# A nanobody interface with ribonuclease P protein

The target was the protein component of ribonuclease P from Eubacteriales: MERLKKNYQYQYVYKNGVSASDKYFTVIAAKSGGGPRFGFSVSKKYGKAVARNRLRRRLKECCRLLSPCIRAGFAFVVIPHAPAEDFSEIKKSLTALFKRHKAWIGEECES

The starting binder was a nanobody (VHH) of 113 residues: DVQLVESGGGLVQPGGSLRLSCAASESISSIPRMAWYRQGPGEQRELVAVIVGRYFEFYADSVKGRFTISRDNAKNMVYLLMSNLRPEDTAVYYCNRDPRSPWGQGTQVTVSS

A model of the two together, with the target as the first chain:
């Protein structure tokens, strides 16, 4: 799984991206060359450092699992804005948001 | 269709402050992402700040530490508090939910020495 690591990569997505949201997450998606890339932006105001790092790790794992089902040509930033603790709920939510961005590779990833 | 009307612009001295307002025609509680953009004379529109939900904020490097984005869902308002203004901040300021949504007329901010 490729990741956004540098500030300018996040800035590009914030400037040019379109948002899809549900009660847990906003996913901002922008067209970008190459394989799908994922960034994770967990605000310090979301909670304490331990909670933020735990959520970040769960989001990374979820996107790693979903990555084979996501088409190339996009950069994404995942922004949590409500508590999400159940991994099954996280996966269901992010799957739906990637589908709303028309980034989902349908048949081989049926679930 | 949410209509967004920007206001609060004006003429201000360098080092001064302004608060821009963005009034929404409908509830913004269901619109997690709101942003401010600006366009200076002869320039392309650039991102200034983003707010997502209650807590996530992002700022362009050129305004970080000087500008604060906020929202009041009960009043259907988004704000941009600008402080320590510089001539380079002169632009028409726009609020929007994302770049593909229709743009309003904006509000002019002029910082003159």

The site spanned helices and strands of the target. Gln11, Tyr14, Lys15 and Asn16 formed a helical stretch, while Val18, Ser19, Ser21, Thr26, Ile28, Ser41 and Ile79 lay in strands. Ser43 sat in a loop just before another helical residue, Lys45. The binder met this surface with its three complementarity-determining regions (CDRs) and part of its framework. Numbering is sequential along each chain and follows no antibody scheme.

All structures and binding outcomes described here were computed, and none was measured. Each candidate carried a mutation made on the best design so far, the incumbent, and was compared with it.

## CDR2 and CDR3 along the strands and helix

Mutating the binder's phenylalanine 56 to leucine gave a candidate that ranked lower than the starting design. In CDR2, Phe56 had rested against the target's Tyr14, Ser41 and Ile79, and leucine reached the same residues. The contacts alone therefore did not explain the loss, although leucine may have fitted the space less well than the flat ring.

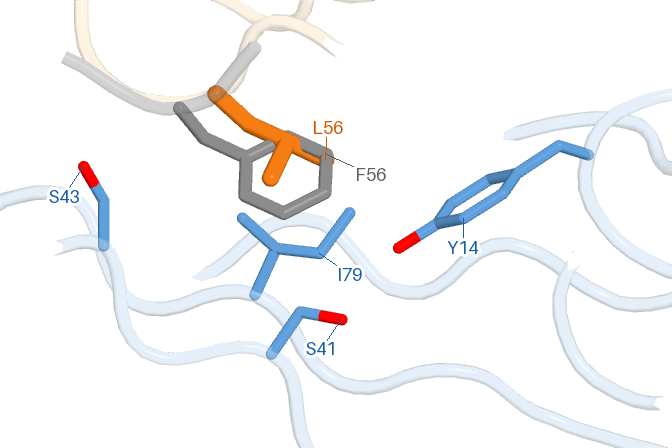
Phenylalanine 56 to leucine, with the old side chain in gray, the new one in orange, and target residues Tyr14, Ser41, Ser43 and Ile79 in blue. Dashes in these pictures mark polar contacts in a single prediction; some don't hold up in repeat predictions, and the text doesn't count them.

With aspartate 98 changed to phenylalanine, the modelled interface deteriorated sharply. Asp98, in CDR3, had lain against the target's Val18, but the candidate could not be placed on the target with confidence. A hydrophobic ring might seem a natural partner for valine, yet the result suggested that aspartate supplied something beyond that contact.

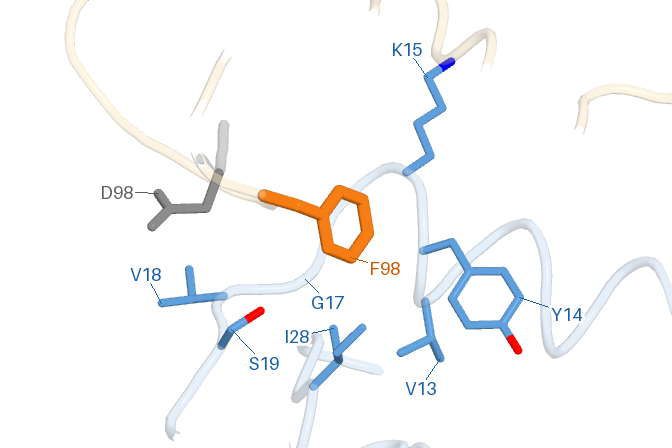
Aspartate 98 to phenylalanine, overlaid on the incumbent's pose, with target residues including Tyr14, Gly17, Val18 and Ser19.

Phenylalanine 56 to glutamine left the ranking essentially unchanged. Glutamine gave up the contact with the target's Tyr14, kept Ile79, and hydrogen-bonded to Ser41 and the backbone of Ser43. Elsewhere, binder Val50 and Phe58 gained contacts with target Tyr14 and Tyr10 respectively, and binder Asp61 bonded to target Asn7, while binder Tyr55 lost its backbone bond to Ser43. The gains and losses apparently balanced, and the mutation was not carried forward.

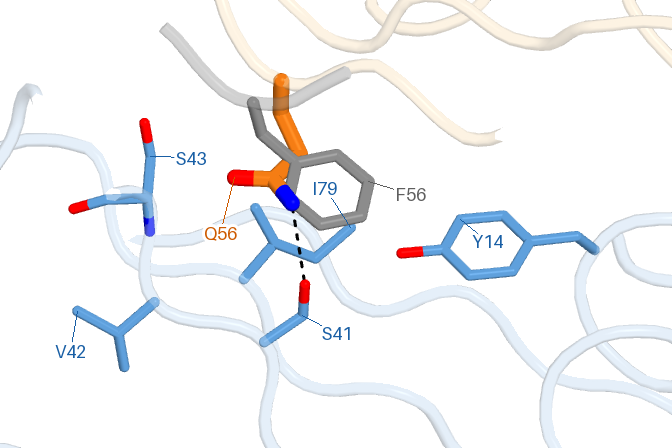
Phenylalanine 56 to glutamine beside target Tyr14, Ser41, Val42, Ser43 and Ile79.

The candidate that changed phenylalanine 56 to isoleucine ranked far lower. No reliable binding arrangement emerged to compare with the ring's contacts on target Tyr14, Ser41 and Ile79. Hydrophobicity alone was evidently insufficient here. Phenylalanine and glutamine both end in flat groups, which may have suited this spot better than the branched aliphatic shapes of leucine and isoleucine.

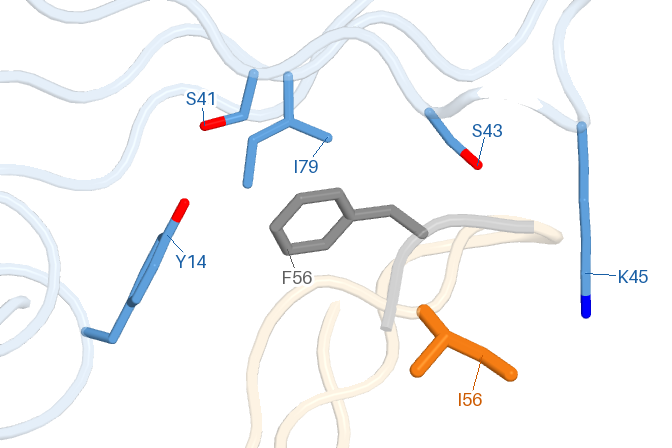
Phenylalanine 56 to isoleucine, overlaid on the incumbent's pose, near target Tyr14, Ser41, Ser43, Lys45 and Ile79.

In CDR3, proline 99 to glutamine caused a large deterioration in the modelled interface. Pro99 had touched the target's Asn16, whereas the candidate's placement was uncertain. Proline restricts backbone rotation, so a flexible replacement may have loosened the loop shape that presented this contact.

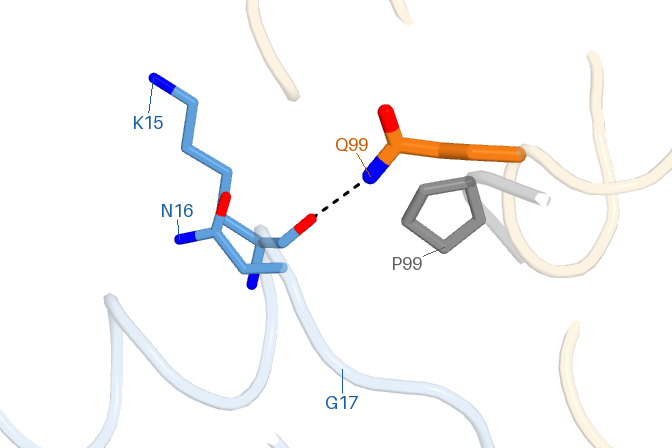
Proline 99 to glutamine alongside target Lys15, Asn16 and Gly17.

Changing aspartate 98 to glycine sent the ranking far below the incumbent's. The contact with target Val18 disappeared, and glycine found no consistent partner. Removing the side chain also frees the backbone, so both lost packing and a less ordered CDR3 could have contributed.

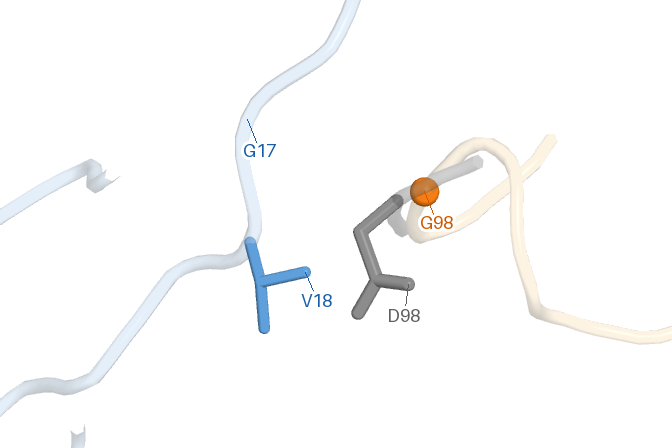
Aspartate 98 to glycine opposite target Gly17 and Val18.

## CDR1 and CDR3 where the helix meets the strand

Arginine 33 to asparagine, in CDR1, ranked lower. Arg33 had lain against the target's Ser19 and reached the backbone of Tyr14 with a hydrogen bond. Asparagine bonded to Ser19 instead, and the binder's framework Tyr37 lost its bond to the backbone of target Lys15. The new polar contact seemingly did not make up for the shorter reach.

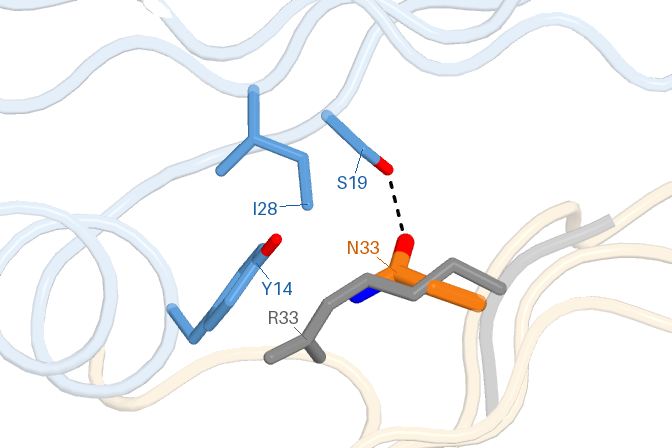
Arginine 33 to asparagine with target Tyr14, Ser19 and Ile28.

When arginine 33 was mutated to valine, the modelled interface deteriorated. Valine still touched target Ser19, but its side chain could not hydrogen-bond to the Tyr14 backbone. Short polar and short nonpolar replacements had now both fallen behind, which suggested that length mattered here.

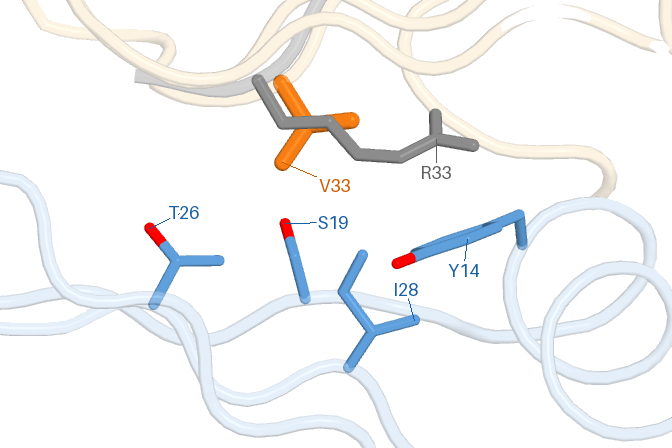
Arginine 33 to valine near target Tyr14, Ser19, Thr26 and Ile28.

Aspartate 98 to proline ranked far lower. Where Asp98 had met target Val18, the candidate yielded no dependable model of the complex. Bulky, flexible and rigid replacements had all been costly, so aspartate's charge or its influence on loop shape may have been important, though its contact with Val18 did not establish why.

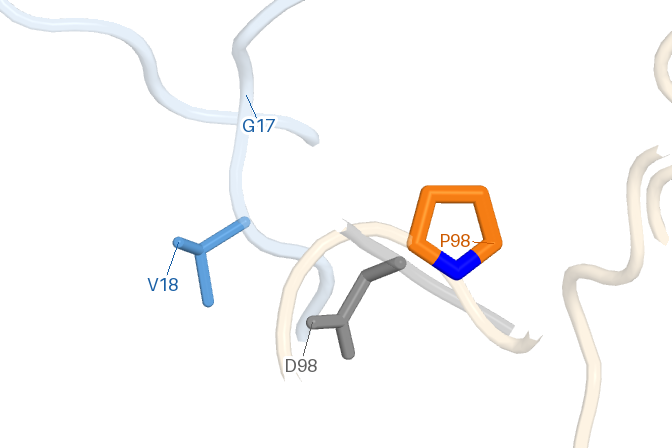
Aspartate 98 to proline beside target Gly17 and Val18.

## CDR2 near the target's Lys45 and Tyr14

Mutating tyrosine 55 to phenylalanine made no appreciable difference to the ranking. Both residues leaned on target Lys45 and used their backbone to hydrogen-bond with Ser43. Neither contact required the tyrosine hydroxyl, which probably explained the tolerance. The starting design remained the incumbent.

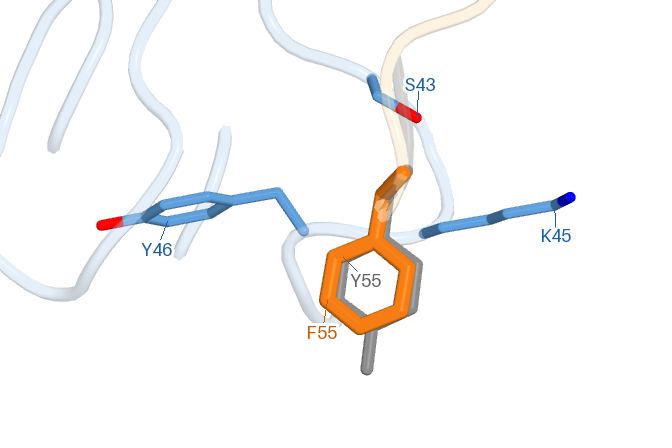
Tyrosine 55 to phenylalanine with target Ser43, Lys45 and Tyr46.

With phenylalanine 58 changed to glutamate, the modelled interface improved, and this candidate became the incumbent. Phe58 had covered target Gln11 and Tyr14, and glutamate retained only Tyr14. Around it, however, binder Val50 met Tyr14, the backbone of binder Tyr59 bonded to Gln11, and framework Asp61 bonded to target Asn7. The salt bridge from binder Glu57 to target Lys45 was lost. Removing the ring may have let this stretch of the binder settle closer to the helix, with the benefit arising mainly through its neighbours.

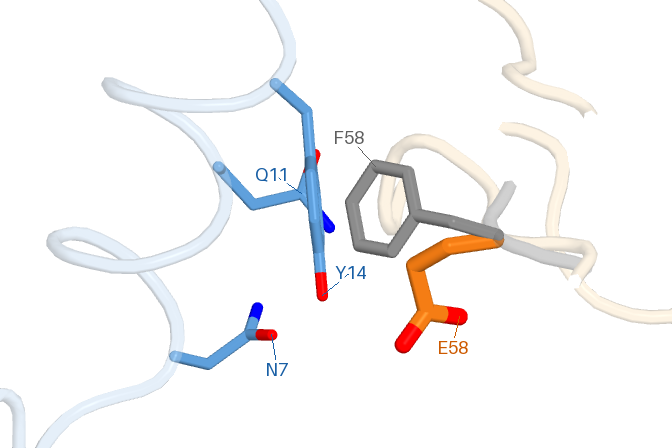
Phenylalanine 58 to glutamate facing target Asn7, Gln11 and Tyr14.

Tyrosine 55 to tryptophan ranked about level with the new incumbent and was not retained. The larger ring extended from target Lys45 to Tyr46 and His81, but the backbone bond to Ser43 disappeared. Broader packing may have offset that loss, and no aromatic residue tried here held a clear advantage.

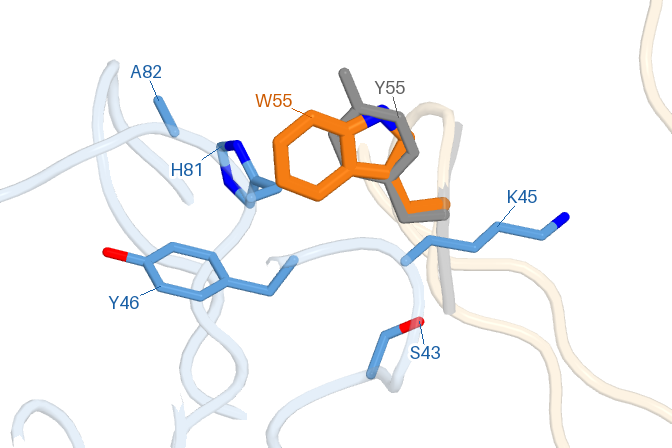
Tyrosine 55 to tryptophan among target Ser43, Lys45, Tyr46, His81 and Ala82.

## CDR3 and CDR2 along the helix

The candidate carrying proline 99 to serine ranked lower. Serine preserved the contact with target Asn16 and added a hydrogen bond to its backbone, and the salt bridge between binder Glu57 and target Lys45 returned. These gains did not explain the decline. As with glutamine at this position, the cost may have come from losing proline's constraint on CDR3.

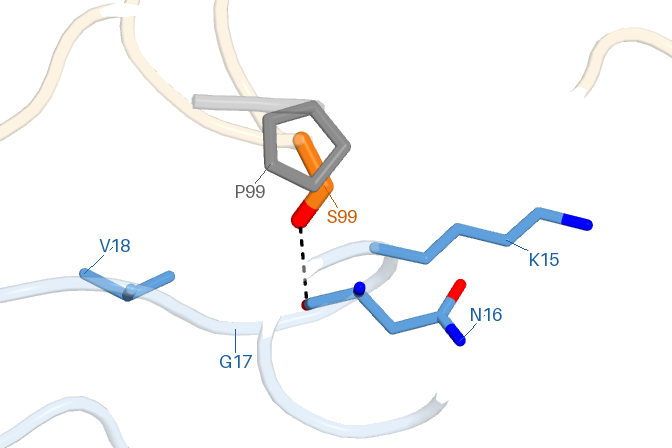
Proline 99 to serine next to target Lys15, Asn16, Gly17 and Val18.

On mutation of glutamate 58 to tryptophan, the modelled interface deteriorated. Tryptophan touched target Gln11 as well as Tyr14, as the original phenylalanine had, and binder Glu57 again paired with target Lys45. Meanwhile, the binder lost the packing of Tyr37 on target Lys15 and of Val50 on Tyr14, along with the Tyr59 backbone bond to Gln11. This partial reversal supported the inference that a large ring at position 58 kept its neighbours from the helix.

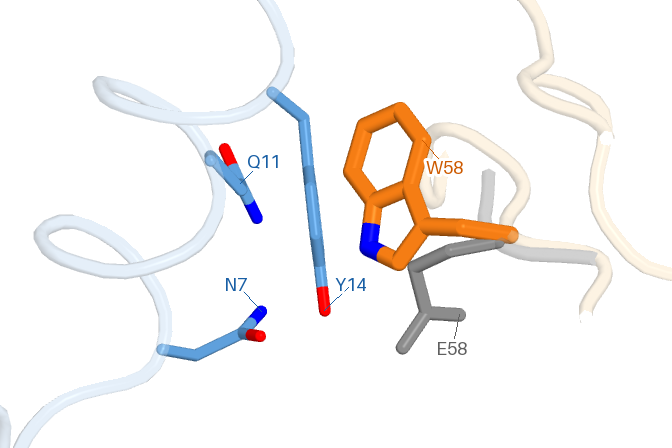
Glutamate 58 to tryptophan opposite target Asn7, Gln11 and Tyr14.

## CDR1 at the strands and CDR2 at the target's Lys45

Arginine 33 to methionine ranked higher and joined Glu58 in the incumbent. Methionine gave up the hydrogen bond to the target's Tyr14 backbone, kept Ser19 and reached Ile28. Binder Pro32 also gained contact with Ser19, and the backbone of framework Arg45 bonded to target Lys15. Arginine's hydrogen bond was thus dispensable in this design. A long, flexible, nonpolar side chain probably suited hydrophobic Ile28, which neither asparagine nor valine had contacted, although those were tested before Glu58 was introduced.

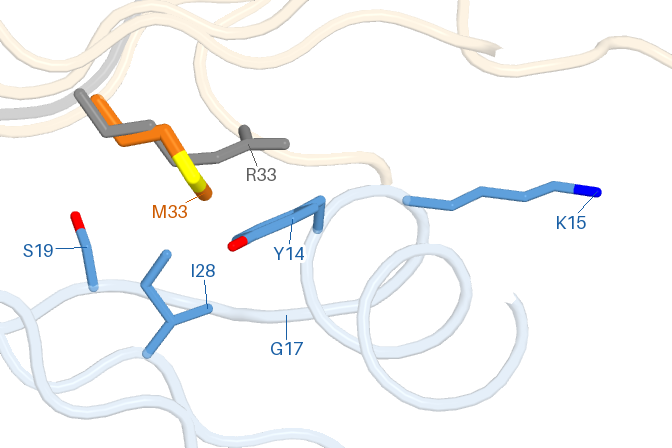
Arginine 33 to methionine with target Tyr14, Lys15, Gly17, Ser19 and Ile28.

Changing glutamate 57 to aspartate left the modelled interface much as it was, and the incumbent stayed. Glu57 by then only grazed target Lys45, and the shorter aspartate made no lasting contact. There had apparently been little interaction to lose.

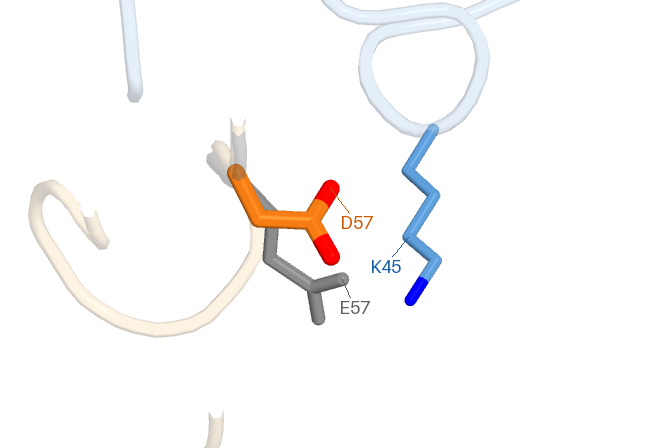
Glutamate 57 to aspartate near target Lys45.

## The whole interface

The best design combined phenylalanine 58 to glutamate with arginine 33 to methionine. It ranked far higher than the starting nanobody, and its interface was predicted with confidence.

Its sequence was: DVQLVESGGGLVQPGGSLRLSCAASESISSIPMMAWYRQGPGEQRELVAVIVGRYFEEYADSVKGRFTISRDNAKNMVYLLMSNLRPEDTAVYYCNRDPRSPWGQGTQVTVSS

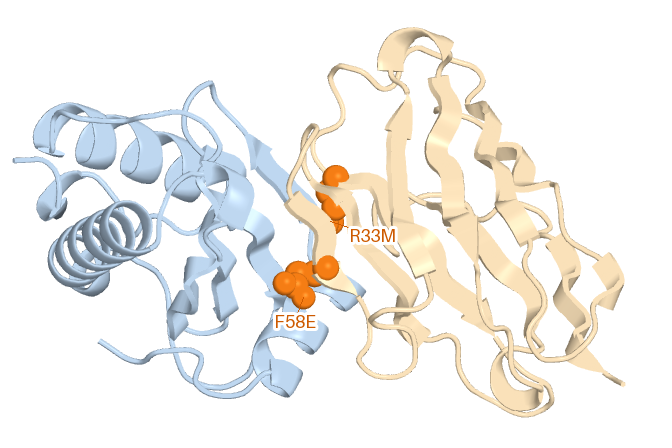
The final complex, with the target in pale blue, the binder in pale orange, and the mutated side chains Met33 and Glu58 as orange spheres.

The predictions favored a binder that fitted closely around the target's Tyr14 and Lys15. Binder Leu47, Val50, Phe56 and Glu58 gathered at Tyr14, while framework Tyr37, Arg45 and Leu47 engaged Lys15. Binder Tyr59 and Asp61 extended the interface through hydrogen bonds to target Gln11 and Asn7. Glutamate was preferred to a large aromatic residue at position 58, even at the expense of the neighbouring salt bridge.

Over the strands, where binder Pro32 met target Ser19 and Ser21 and binder Val52 met Thr26 and Ile79, the predictions favored methionine's nonpolar reach at position 33 and disfavored the short side chains tried there. Position 56 accepted phenylalanine or, in the starting design, glutamine, while leucine and especially isoleucine were residues to avoid. Position 55 tolerated each aromatic residue tried, and position 57 either acidic one.

In CDR3, the predictions favored keeping the small, acidic Asp98 against target Val18 and the rigid Pro99 against Asn16. Every replacement tried at those positions ranked lower, including one that added a hydrogen bond.